Tuning a minibinder against a Bacillota thioesterase

The target is the multifunctional acyl-CoA thioesterase I and protease I and lysophospholipase L1 from Bacillota.

Target sequence: MNKLADKIKNKKPVTIAFFGDSVTQGCFELRVAEGKTFEPVYRPWEAYSKKLQQIFEYCIKDTSVNILNYGISGDTATMGLARIDEMLCHKPDMVIVCFGLNDSTKDIDGIKEYKDSLEKIFEKFYGIQTIFMTPNMTNSRVYEFETNAEIIKLMEETAKRQNNGVMDEYMECARQICDKYKIMVCDCYKIWKDMEQIGIDTVKLLSNKINHPTESMHWLFAFELFKTILKST

Starting binder sequence: GKKSKIEILVEALLKPTPEEALEFLKKNIPPDSEALEEAYKETEEKIEKNKGNEEKKKKLETLIKYLIIIKIFELLEEEKR

A model of the two together, with the target as the first chain:
Amino acid sequence: MNKLADKIKNKKPVTIAFFGDSVTQGCFELRVAEGKTFEPVYRPWEAYSKKLQQIFEYCIKDTSVNILNYGISGDTATMGLARIDEMLCHKPDMVIVCFGLNDSTKDIDGIKEYKDSLEKIFEKFYGIQTIFMTPNMTNSRVYEFETNAEIIKLMEETAKRQNNGVMDEYMECARQICDKYKIMVCDCYKIWKDMEQIGIDTVKLLSNKINHPTESMHWLFAFELFKTILKST
Amino acid sequence: GKKSKIEILVEALLKPTPEEALEFLKKNIPPDSEALEEAYKETEEKIEKNKGNEEKKKKLETLIKYLIIIKIFELLEEEKR
């Protein structure tokens, strides 16, 4: 019986740390700020970490689930590695890792750095129950109702990488590293790709129409993580 | 005690088939609005359209369950507002 499962069985409080980027932080649609910069709208109460907490508290009962949200907008796995000890000092019972969306902006050339950083991250998690959650798929097209030229350019760049298979290669790299380090994978990227393959318009499932899922789609992450955690117990 | 909406939706997700998930959802979250009725109807149509596709059956079954469950969450959250 693993440590998290033992605590749940004995009705002990558990702590789950969420380590990732803007999606983990709880960022959604883009807003144009003063000075023509883009910024995400931040709603941490809608993040999948909070939704997973609700699932545990309603379904398992008598168990307090403490959430440590260590998501930072814009972070790559390398940037996460640089701050990993600040999270680990809290000695979480479980860590849920989600990186790749920002890493992929370096196209194929960034895969080696992504791989190397994930390996170092998993080495730091030695002895800690860890799940790597693959992120959502990015946009496959420019959203037809977007009118801001700078946002359209960003949509074009991300769609090109998605359609050329760049994100697919990053996620396959992540799966291979997880297999090497015996890290459990919660493969949400595959679920998103499967949705697209059966004709669902996945761009409409994104709040910023680029790479941030809607509030509702954060339930998919929470449900899939819950299922993954149940299988490990 | 009475199950919360979250408990109902998680239990539906864990059903073996989308047919069983849909039947469970209809009993526990009855379609009392036009939007909810349409969501159930759309799910029934997806199940029927894919009934004979054995090669993709497992993948489609899982996705159909997620689609209905997430849609119901959306509608229930809108009703709270």

All structures and binding effects described here are computed predictions, not measurements.

Round 1 applies S4M+L13S+E74V to the starting binder and gives a large predicted loss. Originally, binder Ser4 rests on target Tyr58, Leu13 lies against target Phe223 and Lys227, and Glu74 hydrogen-bonds to target Ser216. The variant cannot be placed reliably on the target. Serine offers less hydrophobic surface than leucine and valine has no hydrogen-bonding side chain, so either may contribute. The starting design remains the current lead.

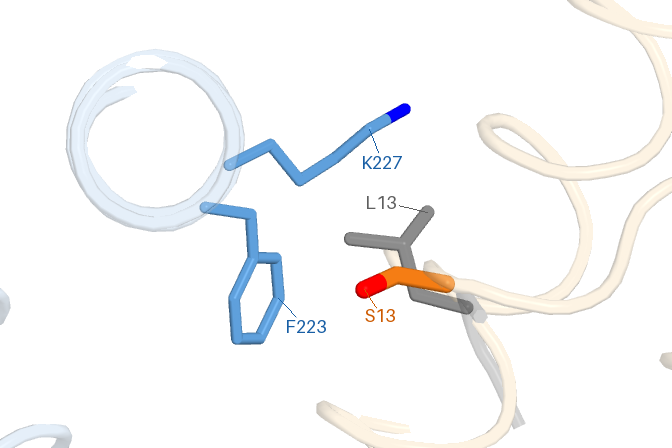
Binder mutation L13S, with the old side chain gray, the new one orange, and target Phe223 and Lys227 blue. In every panel, a dashed line is a polar contact in that particular model; only those that persist from model to model count as bonds in the text.

Round 2, E7W+K59M+L60W, is far inferior by the score. In the lead, binder Glu7 and Lys59 form salt bridges with target Lys61 and Asp194, respectively, while Leu60 touches target Ile198. No dependable complex emerges, perhaps because both charge pairs are removed while bulky tryptophans are added.

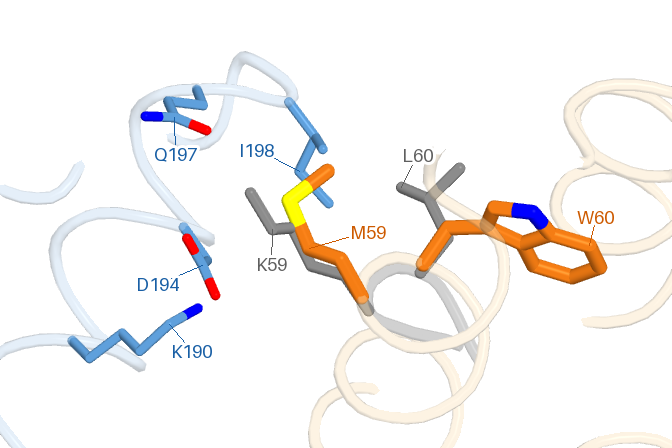
K59M+L60W beside target Lys190, Asp194, Gln197 and Ile198.

Round 3 introduces L36K+N50L+F73L, for a large predicted gain. Binder positions 36 and 50, on helix 3, make no lasting target contact before or after. On helix 4, Phe73 touches target Trp219 and Phe223, whereas Leu73 keeps only Trp219. Elsewhere, binder Leu14 reaches target Leu230, and binder Tyr66 adds contact with target Ile191 and a hydrogen bond to the Glu224 backbone. The smaller leucine may let the helix settle, or the other mutations may help the fold. All three carry forward in the new lead.

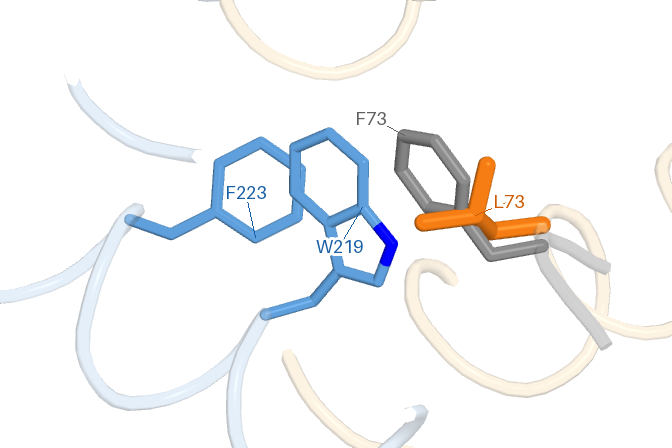
F73L with target Trp219 and Phe223.

In round 4, E7D+V10M+L67W brings a large predicted loss. Binder Asp7 keeps target Tyr58 but loses Cys59 and the Lys61 salt bridge. Binder Val10 sits among target Cys59, Phe223 and Phe226, while Met10 meets Ile55 and Tyr58 instead, suggesting that helix 1 is displaced. Binder Trp67 touches target Ile200, as leucine does.

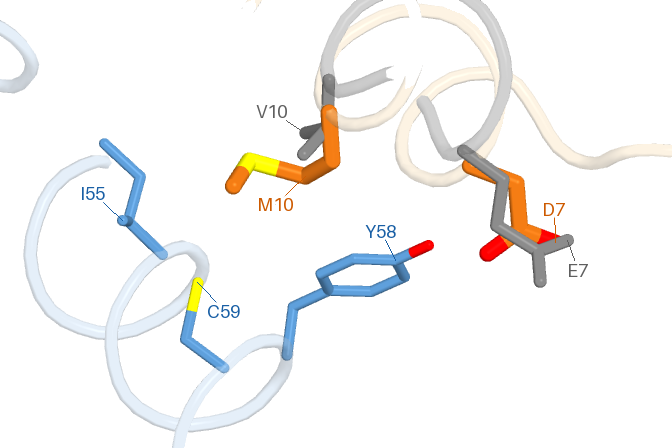
V10M+E7D near target Ile55, Tyr58 and Cys59, with the old binder overlaid on the new pose.

Round 5 tests Y66L+I70S+L73I, which is much inferior by the score. In the lead, binder Tyr66 contacts target Ile191, Leu220 and Phe223 and hydrogen-bonds to Glu224, while binder Ile70 covers target Ser216 and Leu220. The variant's binding mode is uncertain, but losing the tyrosine and putting polar serine against a hydrophobic surface are plausible costs.

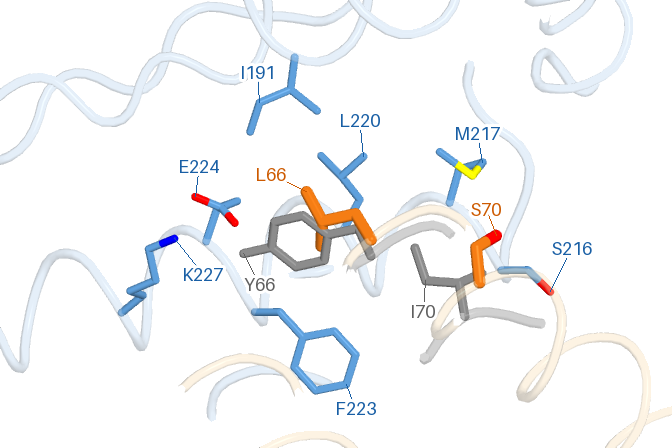
Y66L+I70S facing target Ile191, Ser216, Leu220, Phe223 and Glu224.

With L9F+L13Y+L73Y, round 6 yields a large predicted loss. Binder Phe9 engages target Phe223 more fully, and Tyr13 and Tyr73 add hydrogen bonds to target Glu224 and Trp219. However, binder Leu63 loses target Asp194, and Ile70 loses target Leu220. The larger rings may disturb the seating of helix 4, so new hydrogen bonds need not improve a design.

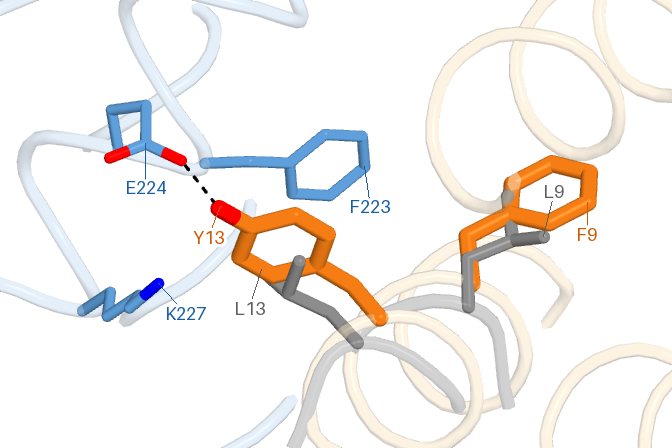
L13Y+L9F next to target Phe223, Glu224 and Lys227.

Round 7 makes T62V+K71F+E74K, and the result is far inferior by the score. Binder Lys74 only grazes target Ser216, without glutamate's hydrogen bond. Val62 gives up threonine's faint contact with target Glu224 and Lys227, and position 71 has no stable partner either way. The mutations seem to sacrifice a polar anchor and add hydrophobic groups that the target does not use.

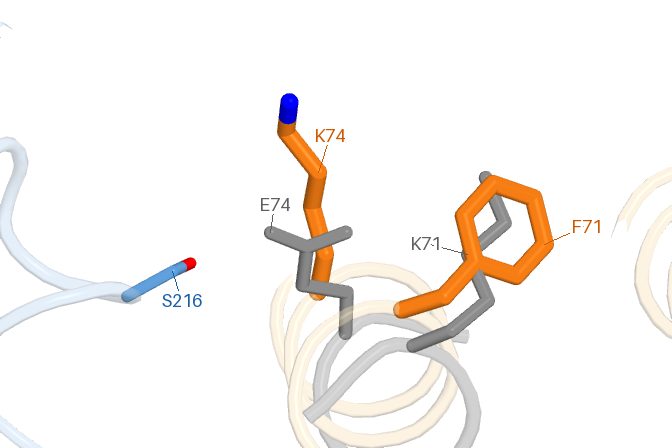
E74K+K71F shown with target Ser216.

Round 8, L14M+L73W+E77Y, produces a large predicted loss. Binder Trp73 stays on target Trp219 and Tyr77 finds a hydrogen bond to target Glu46, but Met14 nearly leaves target Leu230. Binder Val10 also loses target Phe223, and Tyr66 its bond to the target Glu224 backbone. The new peripheral bond apparently cannot offset a poorer central fit.

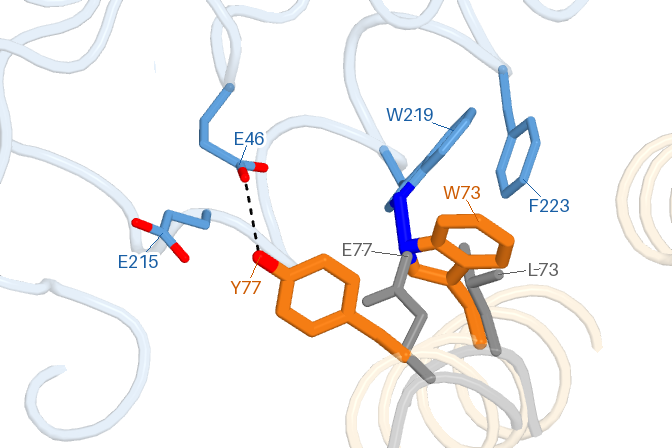
L73W+E77Y near target Glu46, Glu215, Trp219 and Phe223.

In round 9, S4M+V10F+Y66I is inferior by the score, and by a wide margin. The modelled placement is too uncertain to show new contacts. Isoleucine cannot reproduce binder Tyr66's hydrogen bonds to target Glu224, and phenylalanine may overfill the space Val10 occupies beside target Cys59, Phe223 and Phe226.

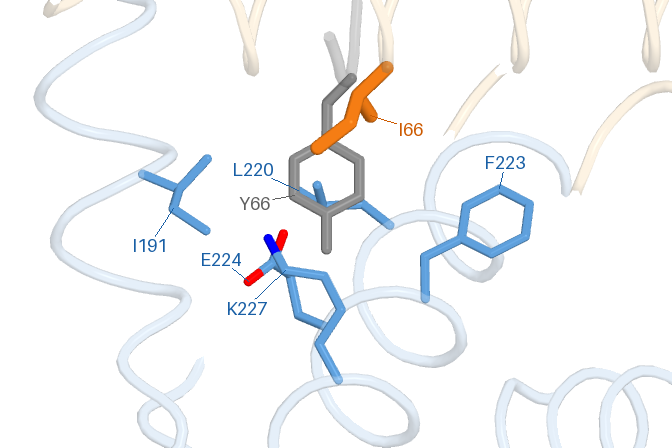
Y66I among target Ile191, Leu220, Phe223 and Glu224.

Round 10 combines K59N+I70Y+E74D, and a large predicted loss follows. In the current lead, binder Lys59 hydrogen-bonds to target Gln197, while Ile70 and Glu74 both meet target Ser216. The variant has no trustworthy arrangement; tyrosine may crowd the site, and the shorter polar side chains may fall short of their partners.

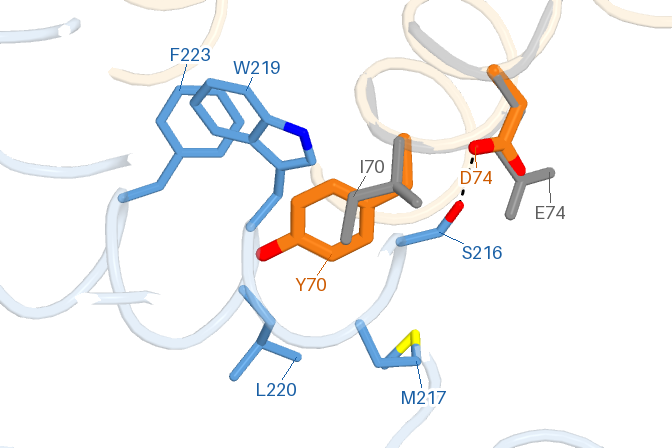
I70Y+E74D beside target Ser216, Trp219 and Leu220.

Round 11's L63F+L73R+E74L is far inferior by the score. The lead's Leu63 fits against target Asp194, Met195 and Ile198, where phenylalanine may be too large. The variant also puts a charge where binder Leu73 meets target Trp219 and removes the group that bonds to target Ser216. Without a credible complex, these remain possible causes only.

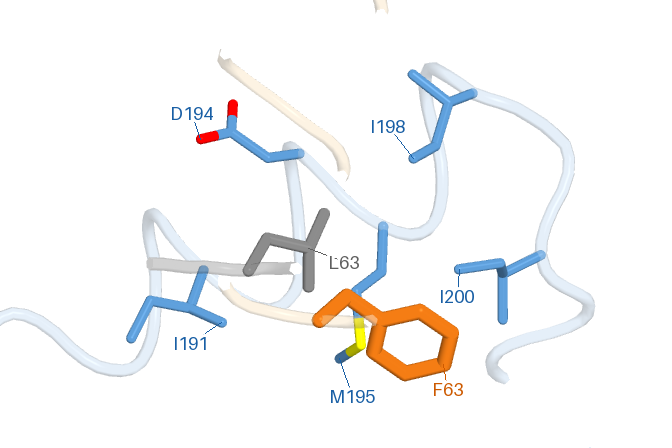
L63F with target Asp194, Met195 and Ile198.

Round 12 tries S4E+I6V+L60I and shows a large predicted loss. Binder Glu4 leaves target Tyr58, and the shorter Val6 keeps target Tyr58 and Trp219 but misses Ile55. Ile60 preserves contact with target Ile198. Binder Glu7 also loses its salt bridge, consistent with the start of helix 1 loosening.

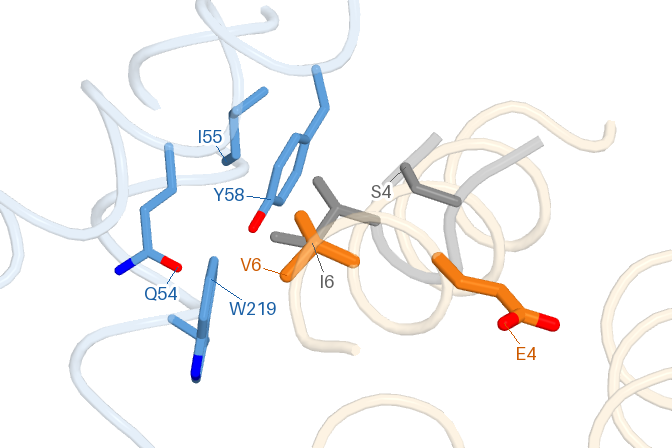
I6V+S4E near target Gln54, Ile55, Tyr58 and Trp219.

For round 13, S4F+L13F+L73I proves much inferior by the score. Binder Phe13 and Ile73 retain the leucines' partners, but Phe4 does not hold target Tyr58. Binder Ile6, Glu7 and Tyr66 lose target Ile55, Cys59 and Phe223, respectively, so the cost may lie partly at unmutated positions.

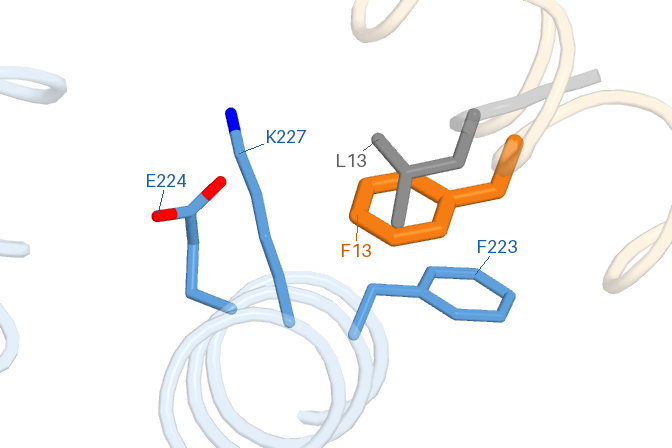
L13F alongside target Phe223, Glu224 and Lys227.

Round 14 applies L14F+L63A+E77Q, which is superior by the score. Binder Phe14 keeps target Leu230 and adds Lys227, whose long aliphatic stem can support a ring. Ala63 retains target Asp194 and Met195 while releasing Ile198, and position 77 still just brushes target Trp219. Binder Lys46 now hydrogen-bonds to the target Ile198 backbone, and Lys59 gains a salt bridge to target Asp194 and a bond from its own backbone to target Lys190. Alanine may allow a closer approach, though no mutation is tested alone. This variant becomes the current lead.

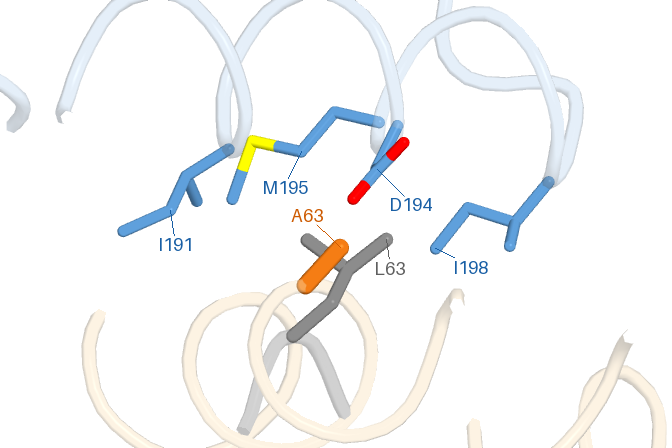
L63A facing target Ile191, Asp194, Met195 and Ile198.

Round 15, K46I+K59R+Q77H, is about level by the score. Binder Ile46 and Arg59 trade the lysines' polar bonds for glancing contacts, and His77 has no consistent partner. The contacts do not explain the tie, though it suggests those bonds are dispensable. The lead is kept.

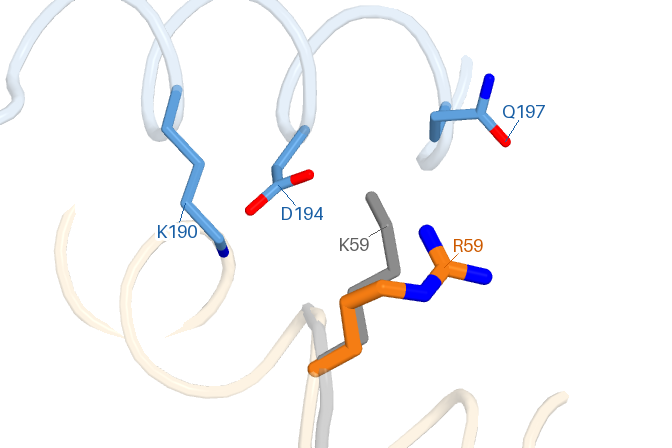
K59R near target Lys190, Asp194 and Gln197.

In round 16, E7M+F14W+Y66K gives a large predicted loss. Binder Met7 loses target Cys59, while Trp14 keeps phenylalanine's partners. Lys66 forms a salt bridge with target Glu224 but no longer touches Phe223, and binder Lys65 ends up near the like-charged target Lys227. A charge pair appears to be a poor substitute for tyrosine's ring and hydroxyl.

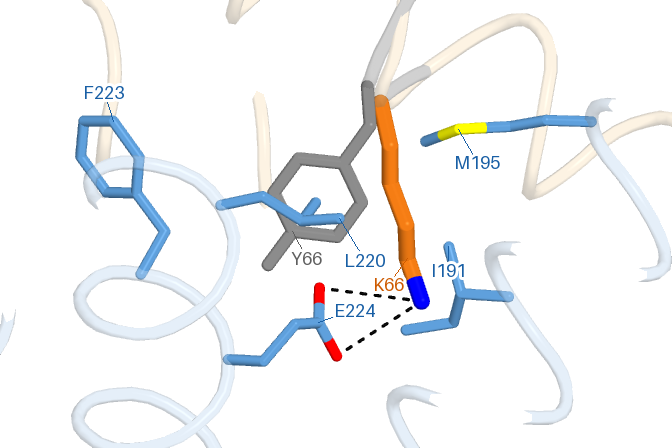
Y66K with target Ile191, Leu220, Phe223 and Glu224.

Round 17 tests F14Q+A63Y+L73F, which is far inferior by the score. The binder's position cannot be modelled with confidence. Glutamine removes the ring lying on target Lys227 and Leu230, tyrosine may crowd target Asp194 and Met195, and Phe73 reverses a mutation from round 3.

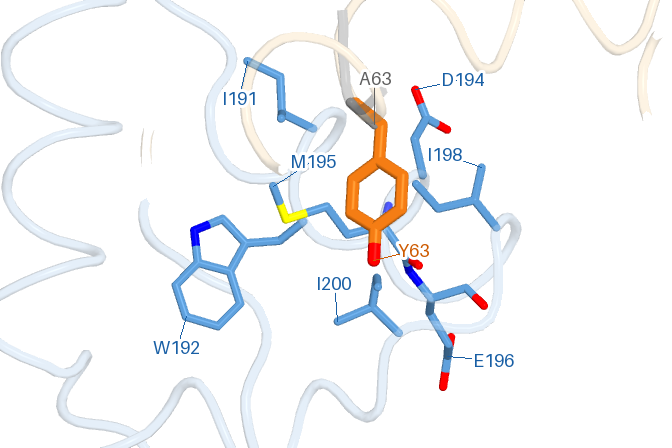
A63Y near target Asp194, Met195 and Ile198, with the variant overlaid on the earlier design's pose.

The best design comes from round 14 and carries L14F+L36K+N50L+L63A+F73L+E77Q. It shows a large predicted gain over the start, with a confidently modelled interface.

Final binder sequence: GKKSKIEILVEALFKPTPEEALEFLKKNIPPDSEAKEEAYKETEEKIEKLKGNEEKKKKLETAIKYLIIIKILELLQEEKR

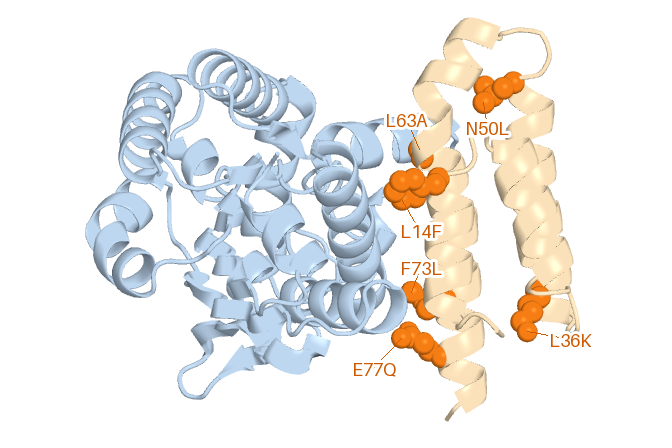
The final complex, with the target pale blue, the binder pale orange and side chains that differ from the start as orange spheres.

The predictions favor a binder that lays helices 1 and 4 over the mostly hydrophobic surface around target Phe223. Because mutations are tested in groups, preferences at single positions are inferences. On binder helix 1, they favor Ile6 against target Ile55 and Tyr58, compact Val10 against target Phe223 and Phe226, and Leu13 and Phe14 around target Lys227, with Ser4 and Glu7 retained beside target Tyr58.

On binder helix 4, they favor Tyr66, which combines hydrophobic contact with hydrogen bonds to target Glu224. Around it, they favor a small residue at 63, medium aliphatic side chains at 70 and 73 near target Trp219 and Phe223, and Glu74 reaching target Ser216. Binder positions 46, 59 and 77 look more tolerant. The predictions disfavor replacing Tyr66 or Glu74, enlarging Val10, placing aromatic rings at 63, 70 or 73, and adding peripheral bonds at the expense of central packing.